The target is a DUF5615 domain-containing protein from Thermococcus.

Target sequence: MRYLLDENIPFSLYKELQKKYDVRRVQEIRRGLPDGEVLRIARKEERILVTLDKDFARLQLASRKVTVVLIDIHPPTPWKVTELFVNNIKIVEENLGKLILMREDKVIVL

Starting nanobody sequence, numbered sequentially along the chain: QVQLQESGGGLVQAGGSLRLSCAASGSISSDAAMGWYRQAPGKQREFVAISVEGFIIYAGSVKGRFTISRDNAKNTVYLQMNSLEPEDTAVYYCNVIQNGRDYWGQGTQVTVSA

The two are predicted to dock like this:
Amino acid sequence: MRYLLDENIPFSLYKELQKKYDVRRVQEIRRGLPDGEVLRIARKEERILVTLDKDFARLQLASRKVTVVLIDIHPPTPWKVTELFVNNIKIVEENLGKLILMREDKVIVL
Amino acid sequence: QVQLQESGGGLVQAGGSLRLSCAASGSISSDAAMGWYRQAPGKQREFVAISVEGFIIYAGSVKGRFTISRDNAKNTVYLQMNSLEPEDTAVYYCNVIQNGRDYWGQGTQVTVSA
């Protein structure tokens, strides 16, 4: 599996995923990329986009082209974000092309 | 196994309001998403709004003008549409998503005249 991490995703999640997966960070491509361009890159490179930003959930629902994981916890502390994603990564890999909403108490596949 | 019935469409002048309703029957889980898409003539179906367990997302073009709400006891979702513009003219489809599967209603026509 290949991942693209949005700019606000904690570095600890990047380190954890990097142990096993091909992972890119948006800021390593260019800072301030428009959301549509981020999705285009994720689609072209066949990457699962991981984000904290609800705008990507909106864009995913509009197009249904890219697998998007929205981590919707408040506050999004690095250890919670990392733990939540890693514990539920199998659900992500089983639901490609969909929006996966990760909340503290539940994972919802849209 | 899920049946959806939309209502509330019609003709309205620009600047006006309409309220759409969609009643769902059949097997609906408590964490099902309920929402709205729309399709204008000659265009692809586009996302309008969705609600799941208090998580609400709007399309950018309708944010601030449209409000989605639910009555979970009745398995009914509503779309309050204010400040309507001619560009909102479309068939509006109720959408239920559960376990990554989409269910669709028959659609209700909304026409906004200048």
């Amino acid at each position: 599996m290949r991942y693209l991490l949005d700019e606000n995703i904690p570095f600890s999640l990047y380190k954890e995923l990097q142990k096993k997966y091909d992972v890119r960070r948006v800021q390593e491509i260019r800072r301030g990329l428009p959301d549509g361009e981020v999705l285009r890159i994720a689609r072209k490179e066949e990457r699962i986009l991981v984000t904290l930003d609800k705008d990507f959930a909106r864009l995913q629902l509009a197009s249904r082209k890219v697998t998007v994981v929205l981590i919707d916890i408040h506050p999004p502390t690095p250890w919670k974000v990392t733990e939540l994603f890693v514990n539920n990564i199998k659900i992500v890999e089983e639901n490609l092309g969909k929006l996966i909403l990760m909340r503290e108490d539940k994972v919802i596949v849209l | 196994q899920v049946q959806l019935q939309e209502s509330g469409g019609g003709l309205v002048q620009a600047g006006g309001s309409l309220r759409l309703s969609c009643a769902a029957s059949g097997s609906i889980s408590s964490d099902a998403a309920m929402g709205w898409y729309r399709q204008a003539p000659g265009k692809q179906r586009e996302f309008v709004a969705i609600s799941v367990e208090g998580f609400i997302i709007y399309a950018g073009s309708v944010k601030g003008r449209f409000t989605i709400s639910r009555d979970n006891a009745k398995n009914t979702v509503y779309l309050q549409m204010n400040s309507l513009e001619p560009e909102d003219t479309a068939v509006y489809y109720c959408n239920v998503i559960q376990n990554g599967r989409d269910y669709w209603g028959q659609g209700t026509q909304v026409t906004v005249s200048a």

All structures and effects described here come from computed predictions, not from measurements.

Would I50F and A59Y together make the nanobody bind the target any differently from the starting design?

Prediction: Yes, more weakly. In the binder's CDR2, I50 only grazes target L61, whereas F50 packs against it. Binder position 59 stays at the fringe of target R58 as either alanine or tyrosine. The added packing does not explain the decline, and neither substitution can be blamed alone. Both are dropped.

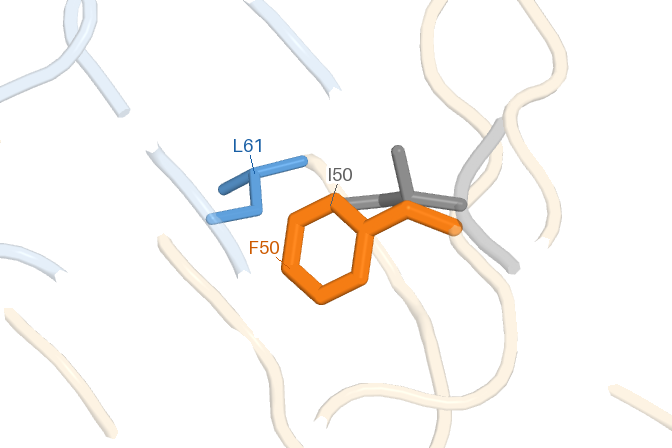
I50F beside target L61, with the old side chain in gray, the new one in orange and the target in blue. Each close-up shows one of several predicted models, with close polar atoms joined by dashes; only those that persist from model to model count as bonds in the text.

Does the I97Y mutant gain or lose affinity compared with the starting design?

Prediction: It loses a great deal. I97, in the binder's CDR3, rests against target L110. Tyrosine keeps that contact and adds a hydrogen bond to target K98, but binder D31 loses its salt bridge to target K106, and binder E53 its backbone hydrogen bond to target R103. The large polar ring may fit this hydrophobic spot only by disturbing other parts of the interface. I97 stays.

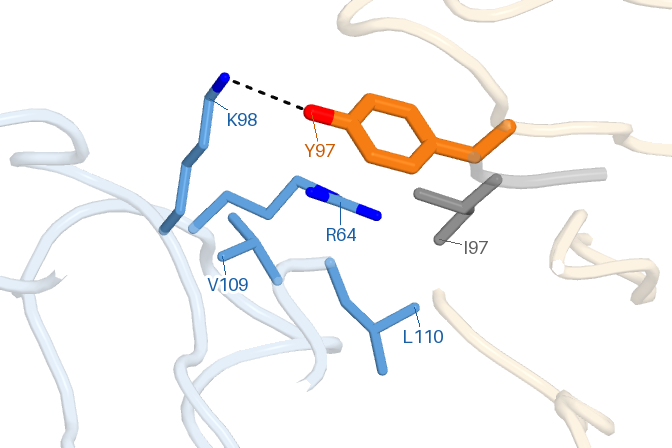
I97Y with target R64, K98, V109 and L110.

Does N99R leave binding unchanged?

Prediction: No, binding goes up. N99 in the binder's CDR3 has no steady partner, and arginine only brushes target V109. Elsewhere, binder N95 gains a hydrogen bond to target R64, while binder D31 loses its salt bridge to target K106. With so little direct contact, the benefit may come from how the loop settles. N99R is carried forward.

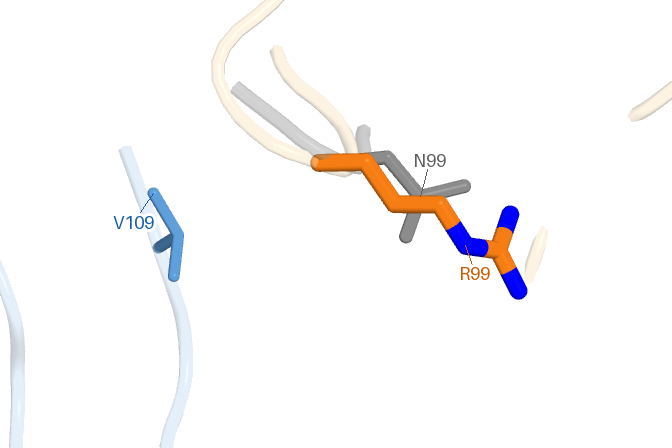
N99R beside target V109.

In terms of binding, is the D102E mutant an improvement or a regression over the best design so far?

Prediction: A regression. Either acid at this CDR3 position forms a salt bridge with target R64. With glutamate, however, binder N95 loses its hydrogen bond to that arginine, and binder G100 its backbone pairing with target V109. The extra methylene may shift the loop, suggesting that reach matters as well as charge. D102 stays.

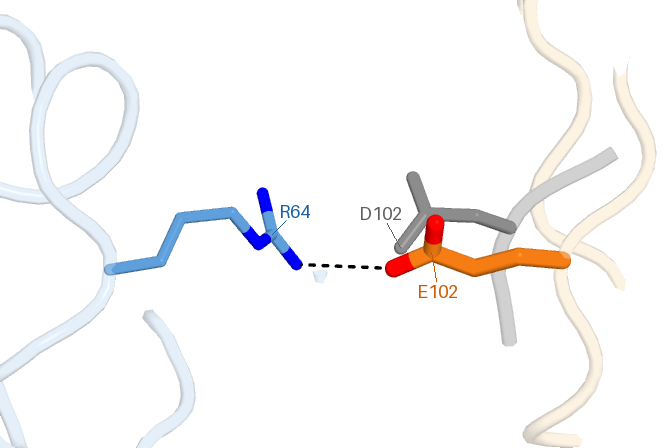
D102E beside target R64.

Would you rate I57D as positive, negative or null for affinity?

Prediction: Strongly negative, most likely. I57 in the binder's CDR2 lies against A57 and R58 on a target helix. Aspartate forms a salt bridge with R58 but gives up A57. Binder Y37 also loses its hydrogen bond to target R64, and binder F47 and F55 lose their packing against target L61 and L70, respectively. A charge pair seems a poor replacement for nonpolar contact here, and I57D is discarded.

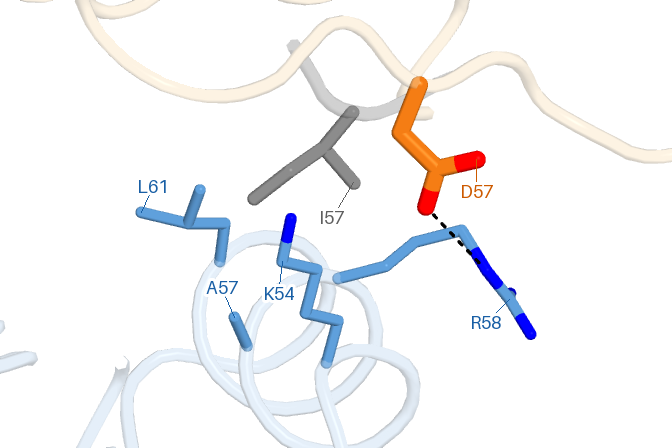
I57D with target K54, A57, R58 and L61.

What does V52R do to affinity for the target?

Prediction: It reduces it sharply. V52 in the binder's CDR2 sits against target I108. Arginine extends across target I108, V109 and L110 and hydrogen-bonds to the V109 backbone. Meanwhile, binder E53 loses its backbone bond to target R103, and binder F55 comes away from target K54 and L70. Accommodating a long, charged side chain on this hydrophobic strand probably displaces the rest of the loop. V52 stays.

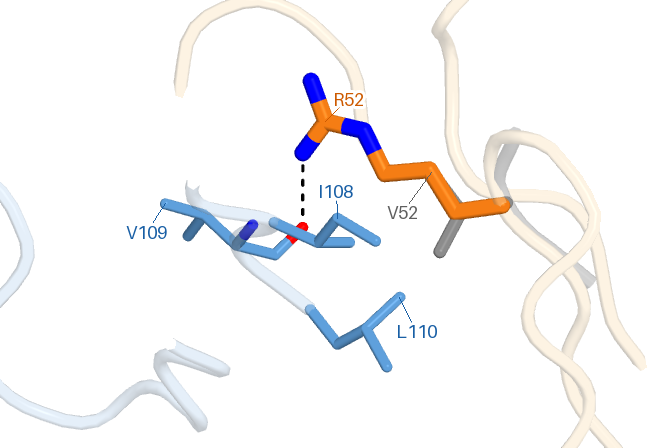
V52R with target I108, V109 and L110, the old binder laid onto the new pose.

Would I50V make the nanobody bind any differently from the best design so far?

Prediction: Yes, more weakly. Both side chains make only glancing contact with target L61, yet hydrogen bonds disappear elsewhere: from binder Y37 to the target L61 backbone, from binder N95 to target R64, and from binder G100 to target V109. Isoleucine may help support the surrounding binding surface, and it is retained.

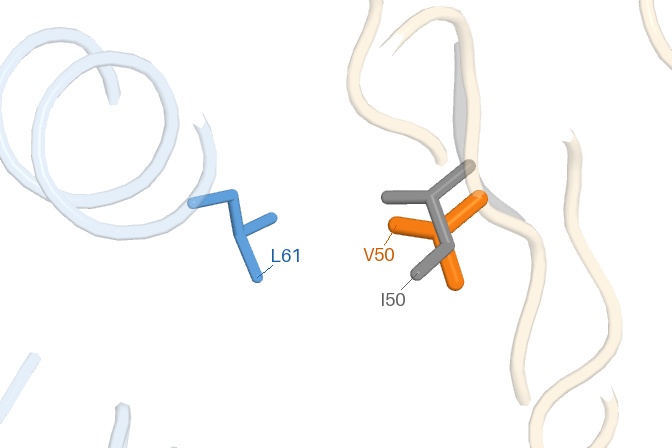
I50V beside target L61.

Does the V52P mutant gain or lose affinity compared with the best design so far?

Prediction: It loses affinity. Proline touches target L101 and L110 in addition to valine's partner, I108. However, backbone hydrogen bonds from binder I56 to target K54 and from binder G100 to target V109 are lost, as is the bond between binder N95 and target R64. Proline's constraint on the backbone may cost more than its wider packing returns. Valine is kept.

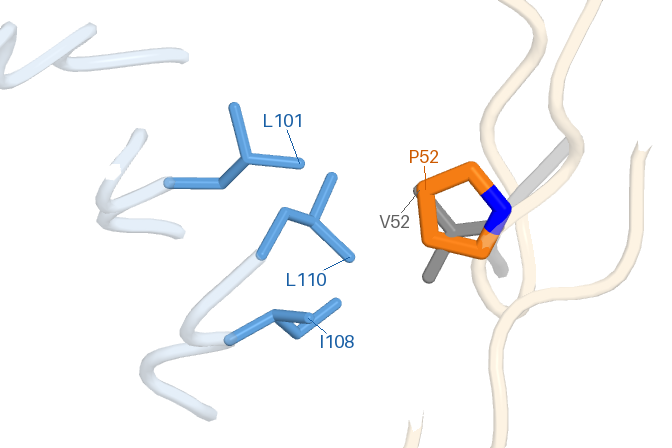
V52P with target L101, I108 and L110.

Does D31N leave binding unchanged?

Prediction: No, binding goes down. D31 in the binder's CDR1 leans on target I108, while asparagine only skims I108 and K106. Binder N95 also loses its bond to target R64. Although the best design so far lacks a steady salt bridge from D31 to target K106, a negative charge near that lysine may still help. D31 stays.

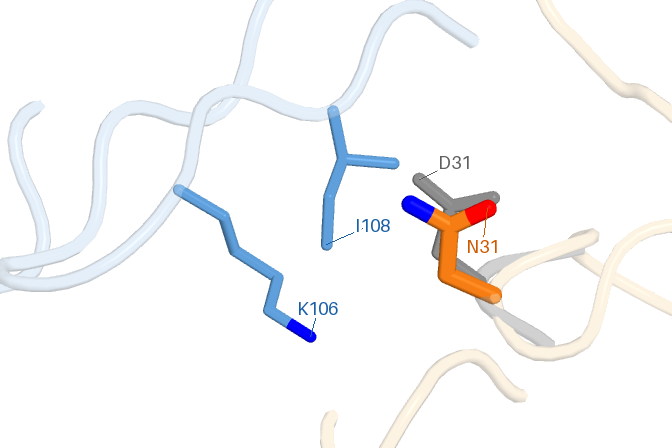
D31N with target K106 and I108.

For binding, is the F55D mutant an improvement or a regression over the best design so far?

Prediction: Neither; it performs about on par. F55 in the binder's CDR2 contacts target K54, A57, L70, D72 and L101. Aspartate trades this packing for a salt bridge with target R103, while sitting near the like charge of target D72. Either the new bridge offsets the losses, or the ring contributes less than its contacts suggest. F55D is not adopted.

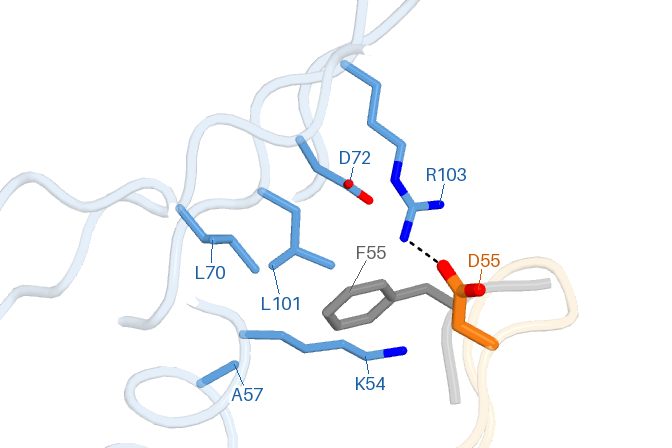
F55D with target K54, A57, L70, D72, L101 and R103.

Would you rate A33G together with I57L as positive, negative or null for affinity?

Prediction: Positive, most likely. Position 33 in the binder's CDR1 hardly reaches target L110 before or after, and binder L57 covers target A57 and R58 as isoleucine does. Binder I50 now packs against target L61, although binder I56 and N95 lose their hydrogen bonds to target K54 and R64. A closer fit to the helix is plausible, but the two effects cannot be separated. Both substitutions are carried forward.

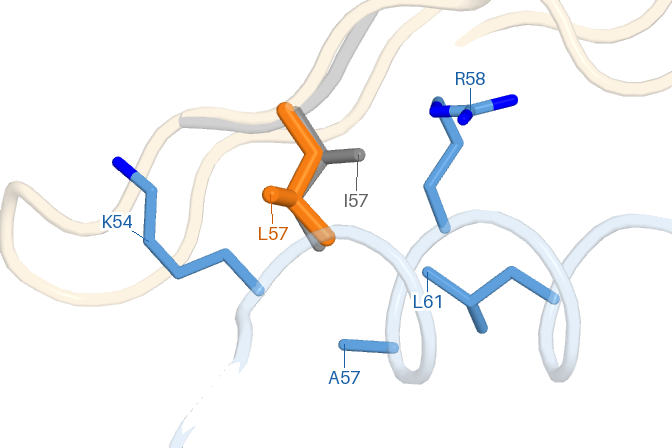
I57L with target K54, A57, R58 and L61.

It is a basic question, but what does F55L do to affinity?

Prediction: It raises it. In the best design so far, binder F55 meets target K54, L70 and L101; leucine keeps only K54. In exchange, binder V52 reaches target L110, binder E53 packs against target I108, and binder R99 pairs its backbone with that of target V109. The smaller side chain may let the binder settle more closely on this strand. F55L is carried forward.

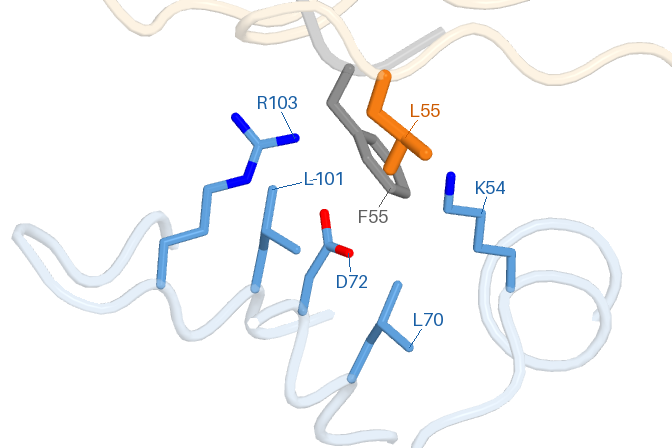
F55L with target K54, L70, D72, L101 and R103.

Would N95H and I97H together make the nanobody bind any differently from the best design so far?

Prediction: Yes, far more weakly. In the binder's CDR3, N95 lightly touches target R64, whereas H95 has no steady partner. H97 keeps isoleucine's contact with target L110 and adds a hydrogen bond to the target V109 backbone. Binder D31, Y37 and F47 lose contacts with target I108, L61 and R58, respectively. As with tyrosine, a polar ring may fit poorly at binder position 97, though N95H could also be responsible. Both are dropped.

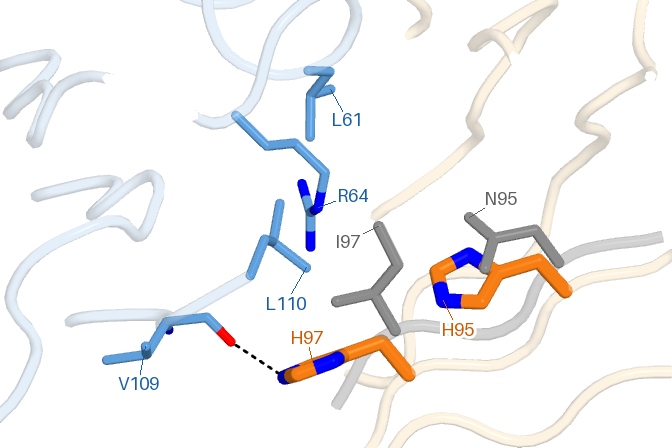
I97H and N95H with target L61, R64, V109 and L110.

Does the I97L mutant gain or lose affinity compared with the best design so far?

Prediction: Neither; affinity is about the same. Leucine rests on target L110 as isoleucine does, and no other contacts change. This spot appears to accept either branching pattern in an aliphatic side chain of this size. I97 is retained.

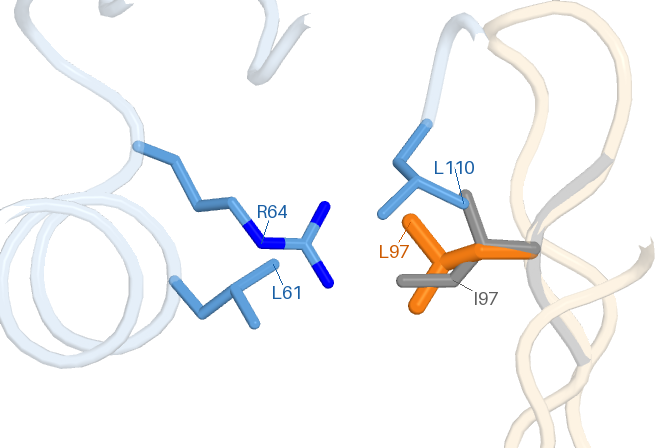
I97L with target L61, R64 and L110.

Does G100A leave binding unchanged?

Prediction: No, binding goes down. The backbone of G100, in the binder's CDR3, hydrogen-bonds to target K98 and to the backbone of target V109. Alanine replaces these bonds with packing against V109, and binder R99 loses its backbone pairing too. Glycine probably permits a loop shape or close approach that a methyl group hinders. G100 stays.

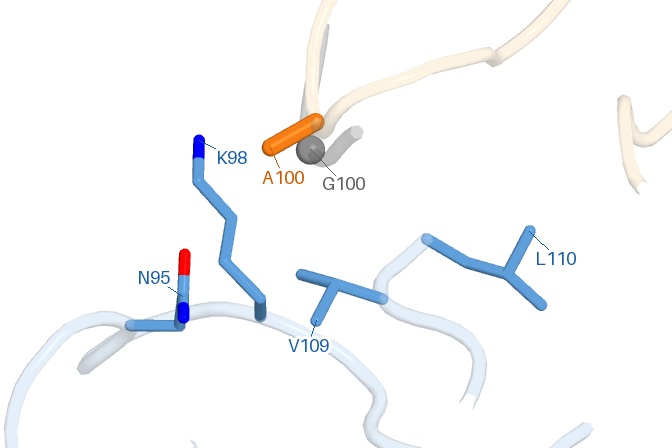
G100A with the target's N95, K98, V109 and L110.

In terms of binding, is the E53Y mutant an improvement or a regression over the best design so far?

Prediction: Neither; it performs about on par. Both residues at this CDR2 position touch target I108 and make a backbone hydrogen bond to target R103. Tyrosine exchanges glutamate's salt bridge to target K106 for packing against target D105 and K106 and a hydrogen bond to D105. Binder D31 takes over the salt bridge, which may explain the even result. E53 is retained.

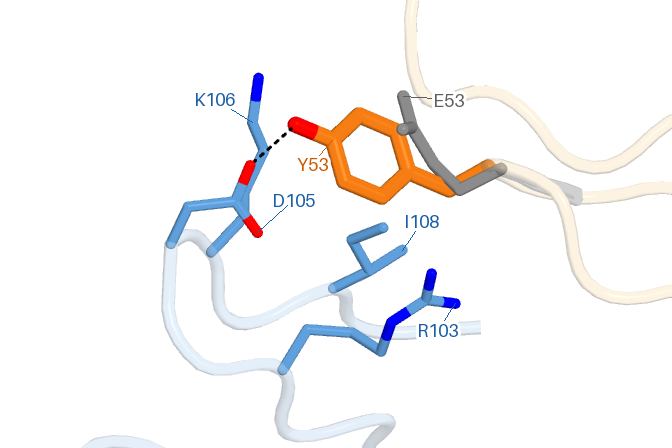
E53Y with target R103, D105, K106 and I108.

The best design overall carries A33G, F55L, I57L and N99R. It is predicted to bind far better than the starting nanobody, and its interface is modelled with confidence.

Final sequence: QVQLQESGGGLVQAGGSLRLSCAASGSISSDAGMGWYRQAPGKQREFVAISVEGLILYAGSVKGRFTISRDNAKNTVYLQMNSLEPEDTAVYYCNVIQRGRDYWGQGTQVTVSA

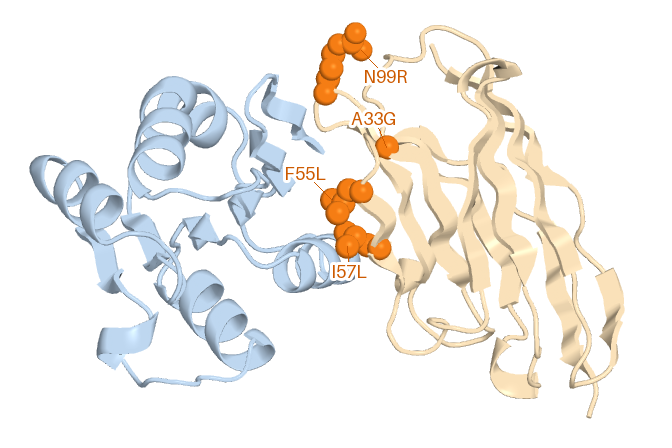
The final complex, with the target in pale blue, the binder in pale orange and the side chains that differ from the start as orange spheres.

Along the target strand from I108 to L110, the predictions favor modest aliphatic side chains and close backbone pairing. On the binder, that means valine at 52, isoleucine or leucine at 97, and arginine at 99 followed by glycine at 100, both bonding through their backbones to target V109.

Against the target helix from K54 to A62, they favor a largely nonpolar binder face of F47, I50, L55 and L57, the last tested only together with G33. Polar contacts complete the site: binder Y37 bonds to target R64 and the L61 backbone, binder D102 pairs with R64, and binder D31 and E53 keep negative charge near target K106, although tyrosine is tolerated at 53. The framework residues Y37 and F47 are untested, so their importance is inferred from contacts alone.

In the binder, the predictions argue against arginine or proline at 52, a polar ring at 97 and aspartate at 57, and even against the small changes D31N, I50V, G100A and D102E. They favor side chains that let the binder sit on both helix and strand, since a new local contact often comes with the loss of others.